An arginine stands on a loop of our target, a YopX family protein from Paenibacillus polymyxa, bringing a positive charge to a site rich in leucines and isoleucines. Facing it is a minibinder of 78 residues.

Target sequence: MRELKYKFWDREEKRMIGPNLDSERYYIGSYNGLALFDTEREDEDGYTYQMDVEFLQYTGLKDRNGKEAYHKDIVDYEGFLYVIEWDEKNTGFYLAYIRDLHNPESEEHLKGSCITLSTIKSHILEPGKLLLGEDTP

Starting binder: MSVEELVDLAILGAKEKGWRFMGVLPESDLKDENKVRAVIPVFEDENGERQFEAIDQTIDKEEAKKLYEKYMKVVEEQ

Predicted complex (target, then binder):
């Protein structure tokens, strides 16, 4: 069965956190849904600080190099770039063609299983950082 | 116009719209692994959505690397 794993985009610090959290500092709680808490900080009322993050779910699939693929990753499939998006209608991940990203009916979008034949290159939230290998293109 | 000049123009145009520059993405050439067939500037629009301004010109991989390094610094200095 698919593992439930997440990366977290910190909207305040503008950085990616996870998927492996420092469990001595951070924890995931249920507070009207999933929330990420930082035990080293408190809010104005003295409660544990609830972080302003976007949860980015693990797709359950790995790219062609064995790297785990997450929601909003940018992947290269056969020389073209796609964003891993969630299809609300079919309740599944798919590859949204980056040049036609805002057209949900684009014929260029691909099924989510194409992730396994792709290479993770970047992430839509910080696209200037290339992820493949240690070198840039 | 060069790819660099076109990216710089796209950044200027985005600034006039209040969009933030997020970096560039290279698209690999389908036939030659030592070429990049397009460079795609990425922007955050007023609604926080990503917008793309693809520049369809083939450049060699060395030039693409120089552009990537330049624009990484541009993003970091914003």
């Amino acid at each position: 069965m698919r593992e439930l794993k997440y990366k977290f985009w910190d909207r305040e610090e503008k950085r990616m956190i996870g998927p492996n959290l420092d469990s001595e500092r951070y924890y995931i709680g249920s507070y009207n849904g999933l929330a990420l808490f930082d035990t080293e900080r408190e809010d104005e009322d003295g409660y544990t600080y609830q972080m302003d993050v976007e949860f980015l779910q693990y797709t359950g699939l790995k790219d062609r190099n064995g790297k785990e693929a997450y929601h909003k990753d940018i992947v290269d499939y056969e020389g073209f770039l796609y964003v891993i998006e969630w299809d609300e209608k079919n309740t599944g991940f798919y590859l949204a063609y980056i040049r036609d990203l805002h057209n949900p009916e684009s014929e260029e979008h691909l099924k989510g299983s194409c992730i396994t034949l792709s290479t993770i290159k970047s992430h839509i939230l910080e696209p200037g950082k290339l992820l493949l290998g240690e070198d840039t293109p | 116009m060069s790819v660099e000049e076109l990216v710089d123009l796209a950044i200027l145009g985005a600034k006039e719209k209040g969009w933030r520059f997020m970096g560039v993405l290279p698209e690999s050439d389908l036939k030659d692994e030592n070429k990049v067939r397009a460079v795609i500037p990425v922007f955050e629009d007023e609604n926080g959505e990503r917008q793309f301004e693809a520049i369809d010109q083939t450049i060699d991989k060395e030039e693409a690397k120089k552009l990537y390094e330049k624009y990484m610094k541009v993003v970091e200095e914003q």

Every structure and binding effect here comes from computation, not from measurement. Each trial makes one swap in the parent, the best binder so far, and a swap is carried forward only where we say so.

## Trial 1: D56->Y

True or false: does D56->Y strengthen binding?

Prediction: False; binding gets much weaker. The binder's loop residue D56 forms a salt bridge with that arginine, target R99. Tyrosine still touches R99 and hydrogen-bonds to it, but this is apparently a poor substitute for a negative charge.

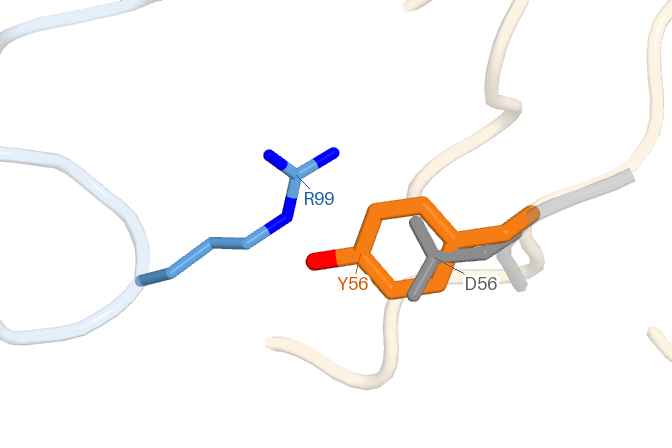
D56->Y beside target R99, with the old side chain gray, the new one orange and target residues blue. These views use one predicted model apiece and draw its polar contacts as dashes; the text counts only contacts that most of the models share.

## Trial 2: E27->Y

Would the E27->Y variant outcompete the parent?

Prediction: No, plausibly it would lose. On the binder's first strand, E27 rests against target L81 and also pairs with R99. Tyrosine gives up both, and the binder docks differently, with the ring meeting target E85, L101, I124 and L125.

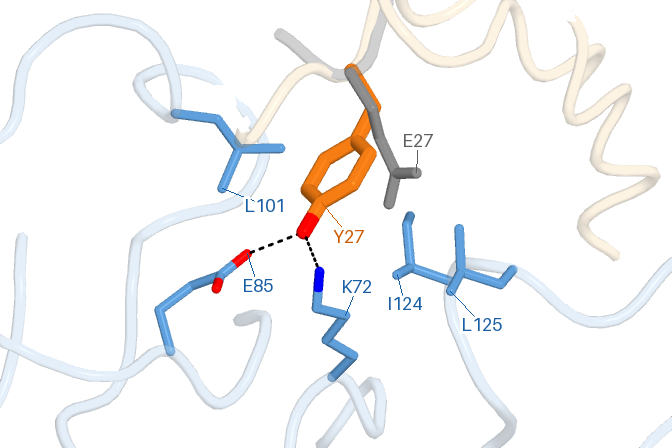
E27->Y near target E85, L101, I124 and L125, with the old binder laid onto the new pose.

## Trial 3: M22->I

How would you rate M22->I: helps, hurts, or neutral?

Prediction: Hurts. First-strand M22 lies against target P127 and shares a backbone hydrogen bond with target G128. Isoleucine keeps only the P127 contact, perhaps because branching close to the backbone disturbs the strand's alignment.

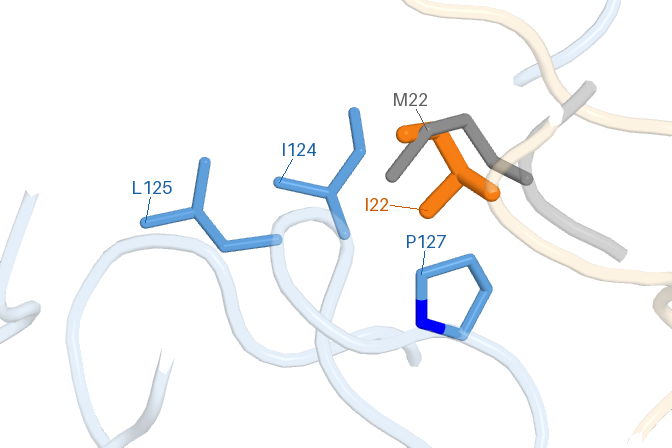
M22->I with target I124, L125 and P127.

## Trial 4: L25->K

Could you tell me whether L25->K improves affinity?

Prediction: No, affinity drops sharply. First-strand L25 nestles among target I74, L81 and P127. With lysine, no reliable binding arrangement emerges, likely because burying a charge in this greasy patch is costly.

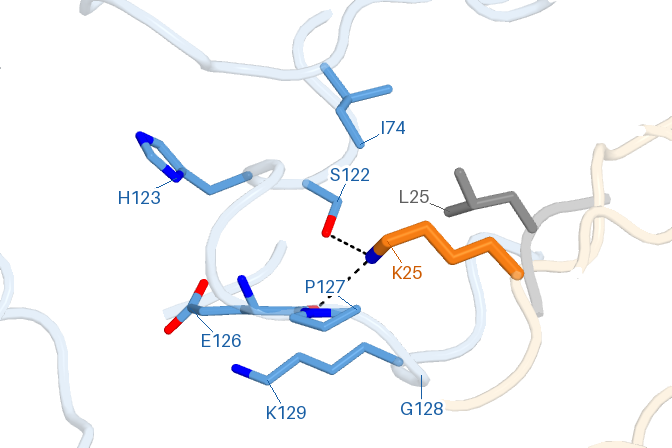
L25->K with target residues including I74, S122 and P127.

## Trial 5: S28->R

S28->R strengthens binding: true or false?

Prediction: True, binding improves. First-strand S28 only grazes target D76 and G79. Arginine forms a salt bridge with D76 and lies against G79, which seems to outweigh binder L25 losing touch with target L81. The swap joins the parent.

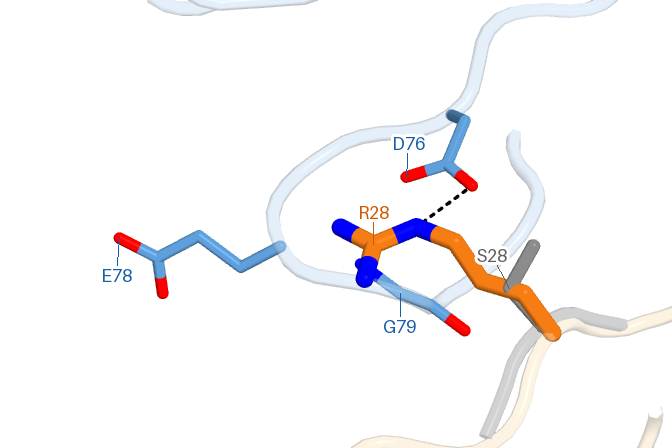
S28->R with target D76, E78 and G79.

## Trial 6: P26->F

Would P26->F beat the parent to the target?

Prediction: Yes, plausibly it would. First-strand P26 hardly reaches target L81, whereas phenylalanine settles against target P137, and binder L25 regains L81. Added nonpolar contact may help, as may relieving a strand of proline. We keep this swap too.

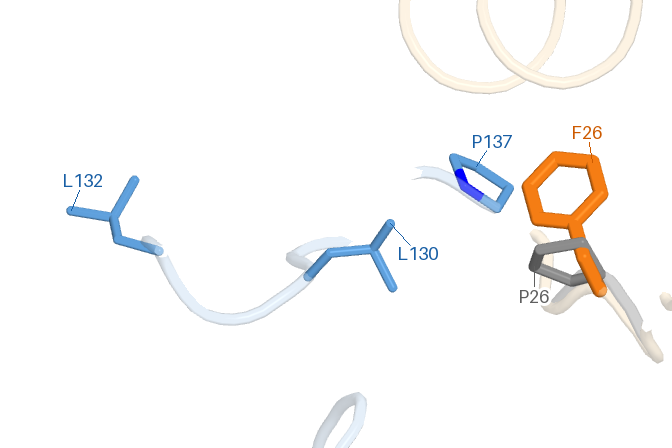
P26->F with target L130, L132 and P137.

## Trial 7: R37->I

Does R37->I help, hurt, or do neither?

Prediction: It hurts. On the binder's second strand, R37 hydrogen-bonds to the backbone of target G79 and leans on F80. Isoleucine makes no lasting contact, and binder L30 trades target F80 for E78. New contacts from binder E27 and R28 apparently fail to compensate.

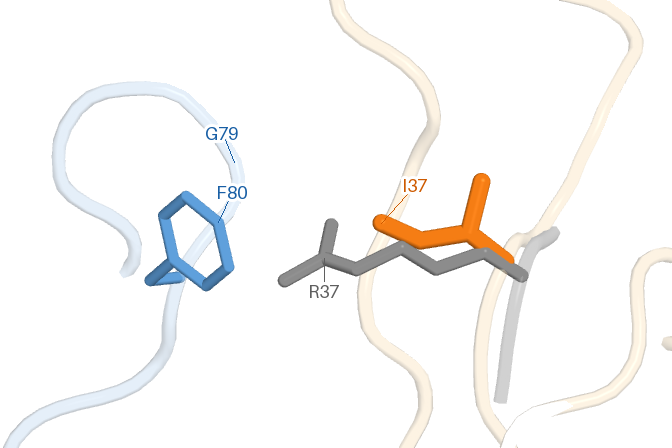
R37->I with target G79 and F80.

## Trial 8: R50->K

Can anyone tell me whether R50->K improves affinity?

Prediction: Yes, affinity improves. On the binder's third strand, either residue touches target I124 and hydrogen-bonds through its backbone to target H102. Lysine drops arginine's packing with target L125 and its bonds to the I124 and L125 backbone, so the contacts do not explain the gain. K50 enters the parent.

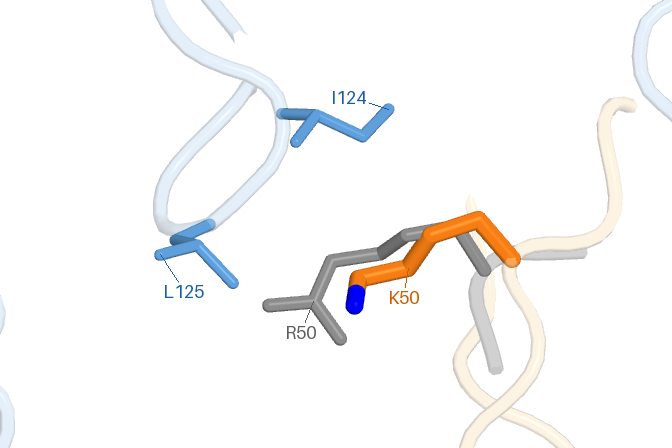
R50->K with target I124 and L125.

## Trial 9: L25->N

True or false: does L25->N tighten binding?

Prediction: False; binding is essentially unchanged. Asparagine keeps target L81 and exchanges packing with I74 and P127 for a hydrogen bond to the P127 backbone. Binder I40, Q51 and F52 gain contacts with target I98, H102 and I74, respectively, which may balance the loss.

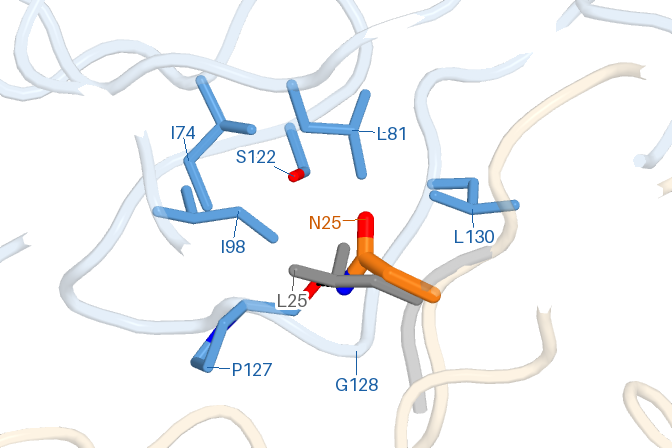
L25->N with target residues including I74, L81 and P127.

## Trial 10: E27->V

Would the E27->V variant outcompete the parent?

Prediction: No, plausibly it would lose badly. Valine cannot reproduce glutamate's salt bridge with target R99, and the binder finds no convincing placement. Together with the tyrosine result, this suggests that the charge matters.

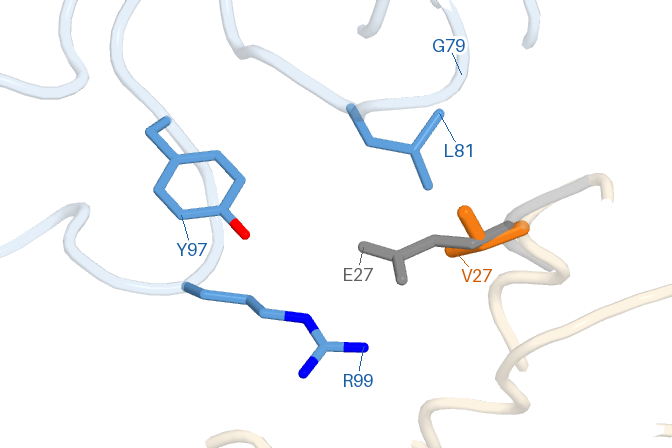
E27->V near target G79, L81, Y97 and R99, with the variant laid onto the parent's pose.

## Trial 11: L25->I

Your rating for L25->I: helps, hurts, or neutral?

Prediction: Hurts. Isoleucine holds target L81 and P127 but loses I74, while binder Y68 gains a hydrogen bond to the backbone of target G128. Asparagine loses I74 without penalty, so the trouble may be isoleucine's branched shape.

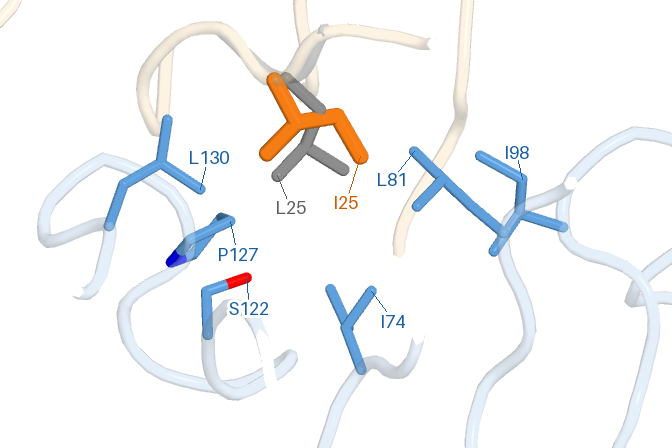
L25->I with target residues including I74, L81 and P127.

## Trial 12: R37->L

Would you kindly tell me whether R37->L improves affinity?

Prediction: No, affinity is steady. Like isoleucine, leucine gives up target G79 and F80, so arginine's contacts look dispensable. This time binder L30 keeps F80 and binder I40 gains target I98, possibly making the difference, although binder L25 loses target I74.

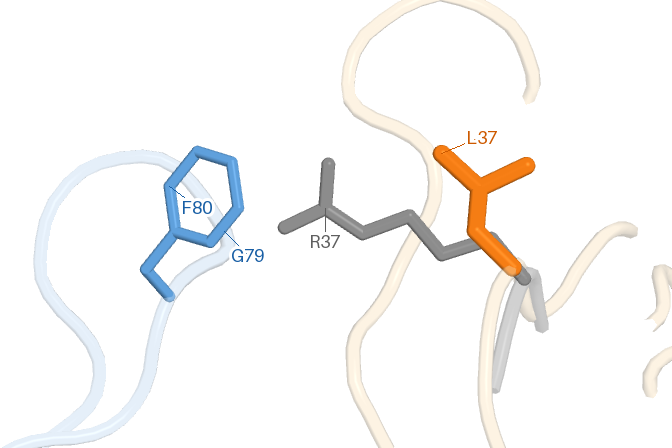
R37->L with target G79 and F80.

## Trial 13: I40->K

I40->K strengthens binding: true or false?

Prediction: False; binding gets far weaker. Second-strand I40 merely brushes target L81, I98 and R99, yet lysine leaves no dependable docking. A positive charge is probably unwelcome beside hydrophobic residues and an arginine.

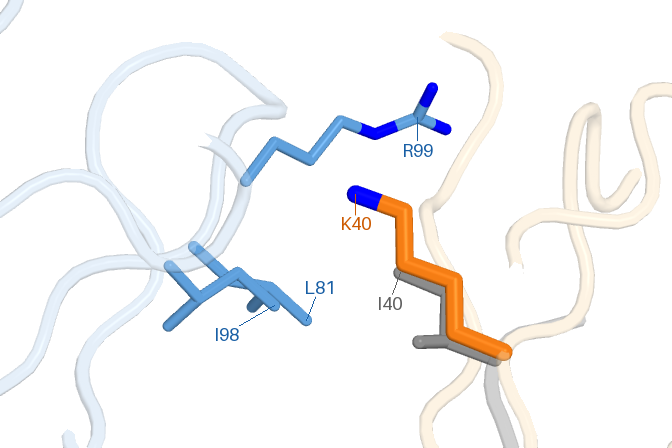
I40->K near target L81, I98 and R99, with the variant laid onto the parent's pose.

## Trial 14: E49->Y

Would E49->Y win a contest with the parent?

Prediction: Plausibly not; they look evenly matched. Glutamate and tyrosine both rest against target H102 from the binder's third strand, and the ring finds no new partner.

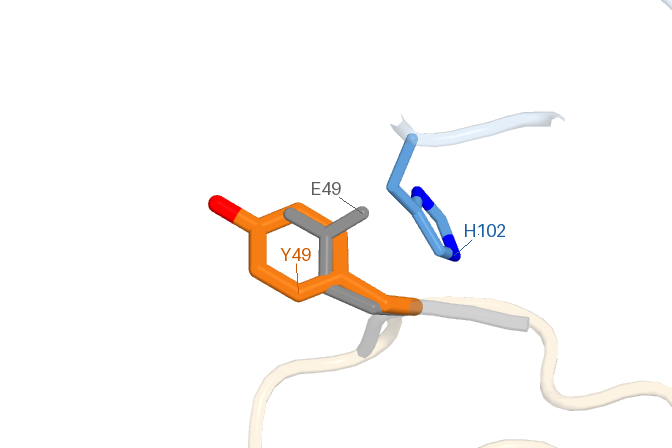
E49->Y with target H102.

## Trial 15: Q51->R

Is Q51->R helpful, harmful, or neutral?

Prediction: Neutral. Third-strand Q51 skims target H102. Arginine makes fuller contact there while binder L30 loses target G79, perhaps an even trade.

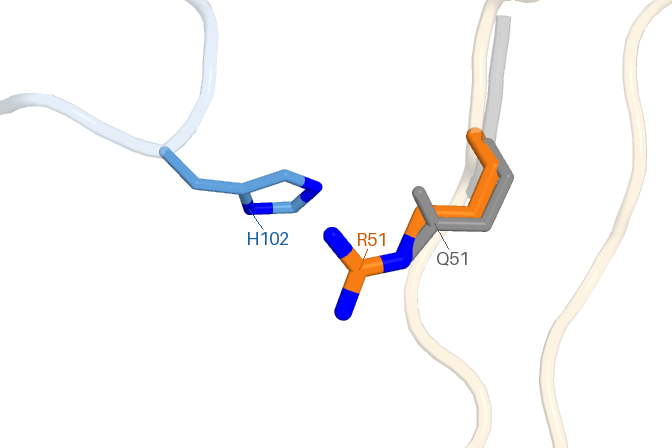
Q51->R with target H102.

## Trial 16: D56->V

May I ask whether D56->V improves affinity?

Prediction: No, affinity falls steeply. Valine loses the salt bridge and scarcely reaches target R99, though binder A54 now touches it. As with tyrosine, contact without charge seems insufficient.

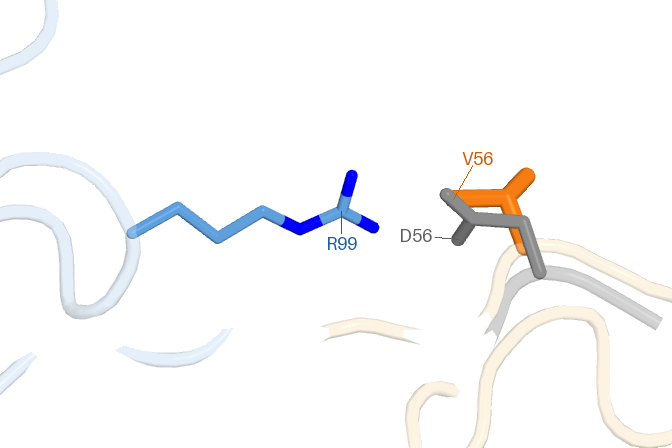
D56->V with target R99.

## Trial 17: K61->A

True or false: does K61->A strengthen binding?

Prediction: False; binding stays about the same. K61, on the binder's second helix, has only a glancing contact with target P137. Alanine has no steady contact, but there is presumably little to lose.

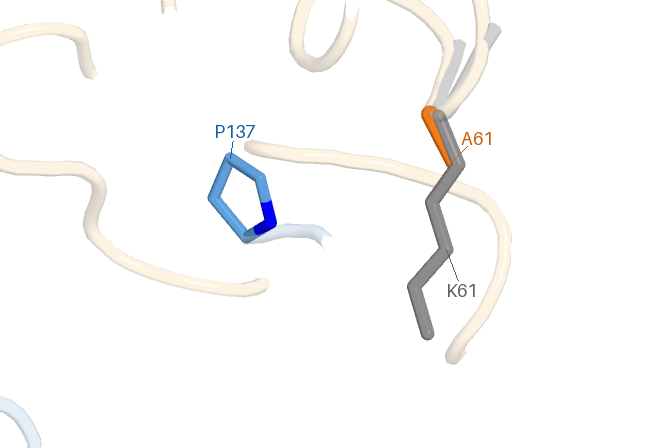
K61->A with target P137.

## What does this target want?

The best design carries P26->F + S28->R + R50->K and is predicted to bind far better than the start.

Final binder: MSVEELVDLAILGAKEKGWRFMGVLFERDLKDENKVRAVIPVFEDENGEKQFEAIDQTIDKEEAKKLYEKYMKVVEEQ

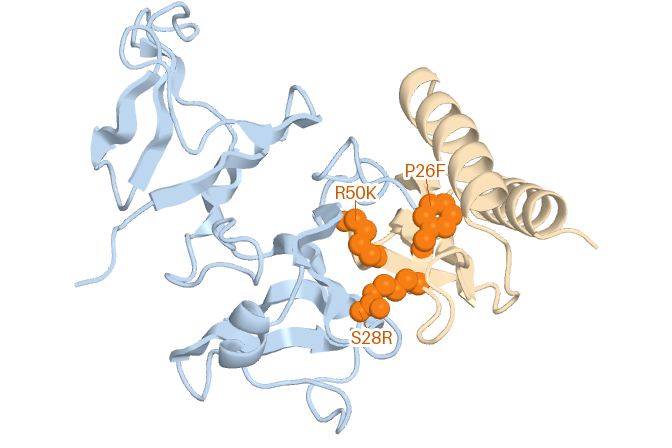
The whole final complex, with the target pale blue, the binder pale orange and the side chains that differ from the start as orange spheres.

The predictions favor matched charges: acidic side chains at binder positions 27 and 56 for target R99, and arginine at 28 for target D76. In the binder they also favor phenylalanine at 26 against target P137, methionine over isoleucine at 22 beside target P127, and lysine over arginine at 50. Binder position 25 accepts leucine or asparagine, and 37 accepts arginine or leucine. Binder F52 covers target I98, L101 and I124 in the model, but no swap tests it, while positions 49, 51 and 61 are indifferent to the swaps tried.

What should a binder avoid? The predictions count against removing either acid that faces target R99, against lysine at 25 or 40 along the hydrophobic patch, and against isoleucine at 22, 25 or 37.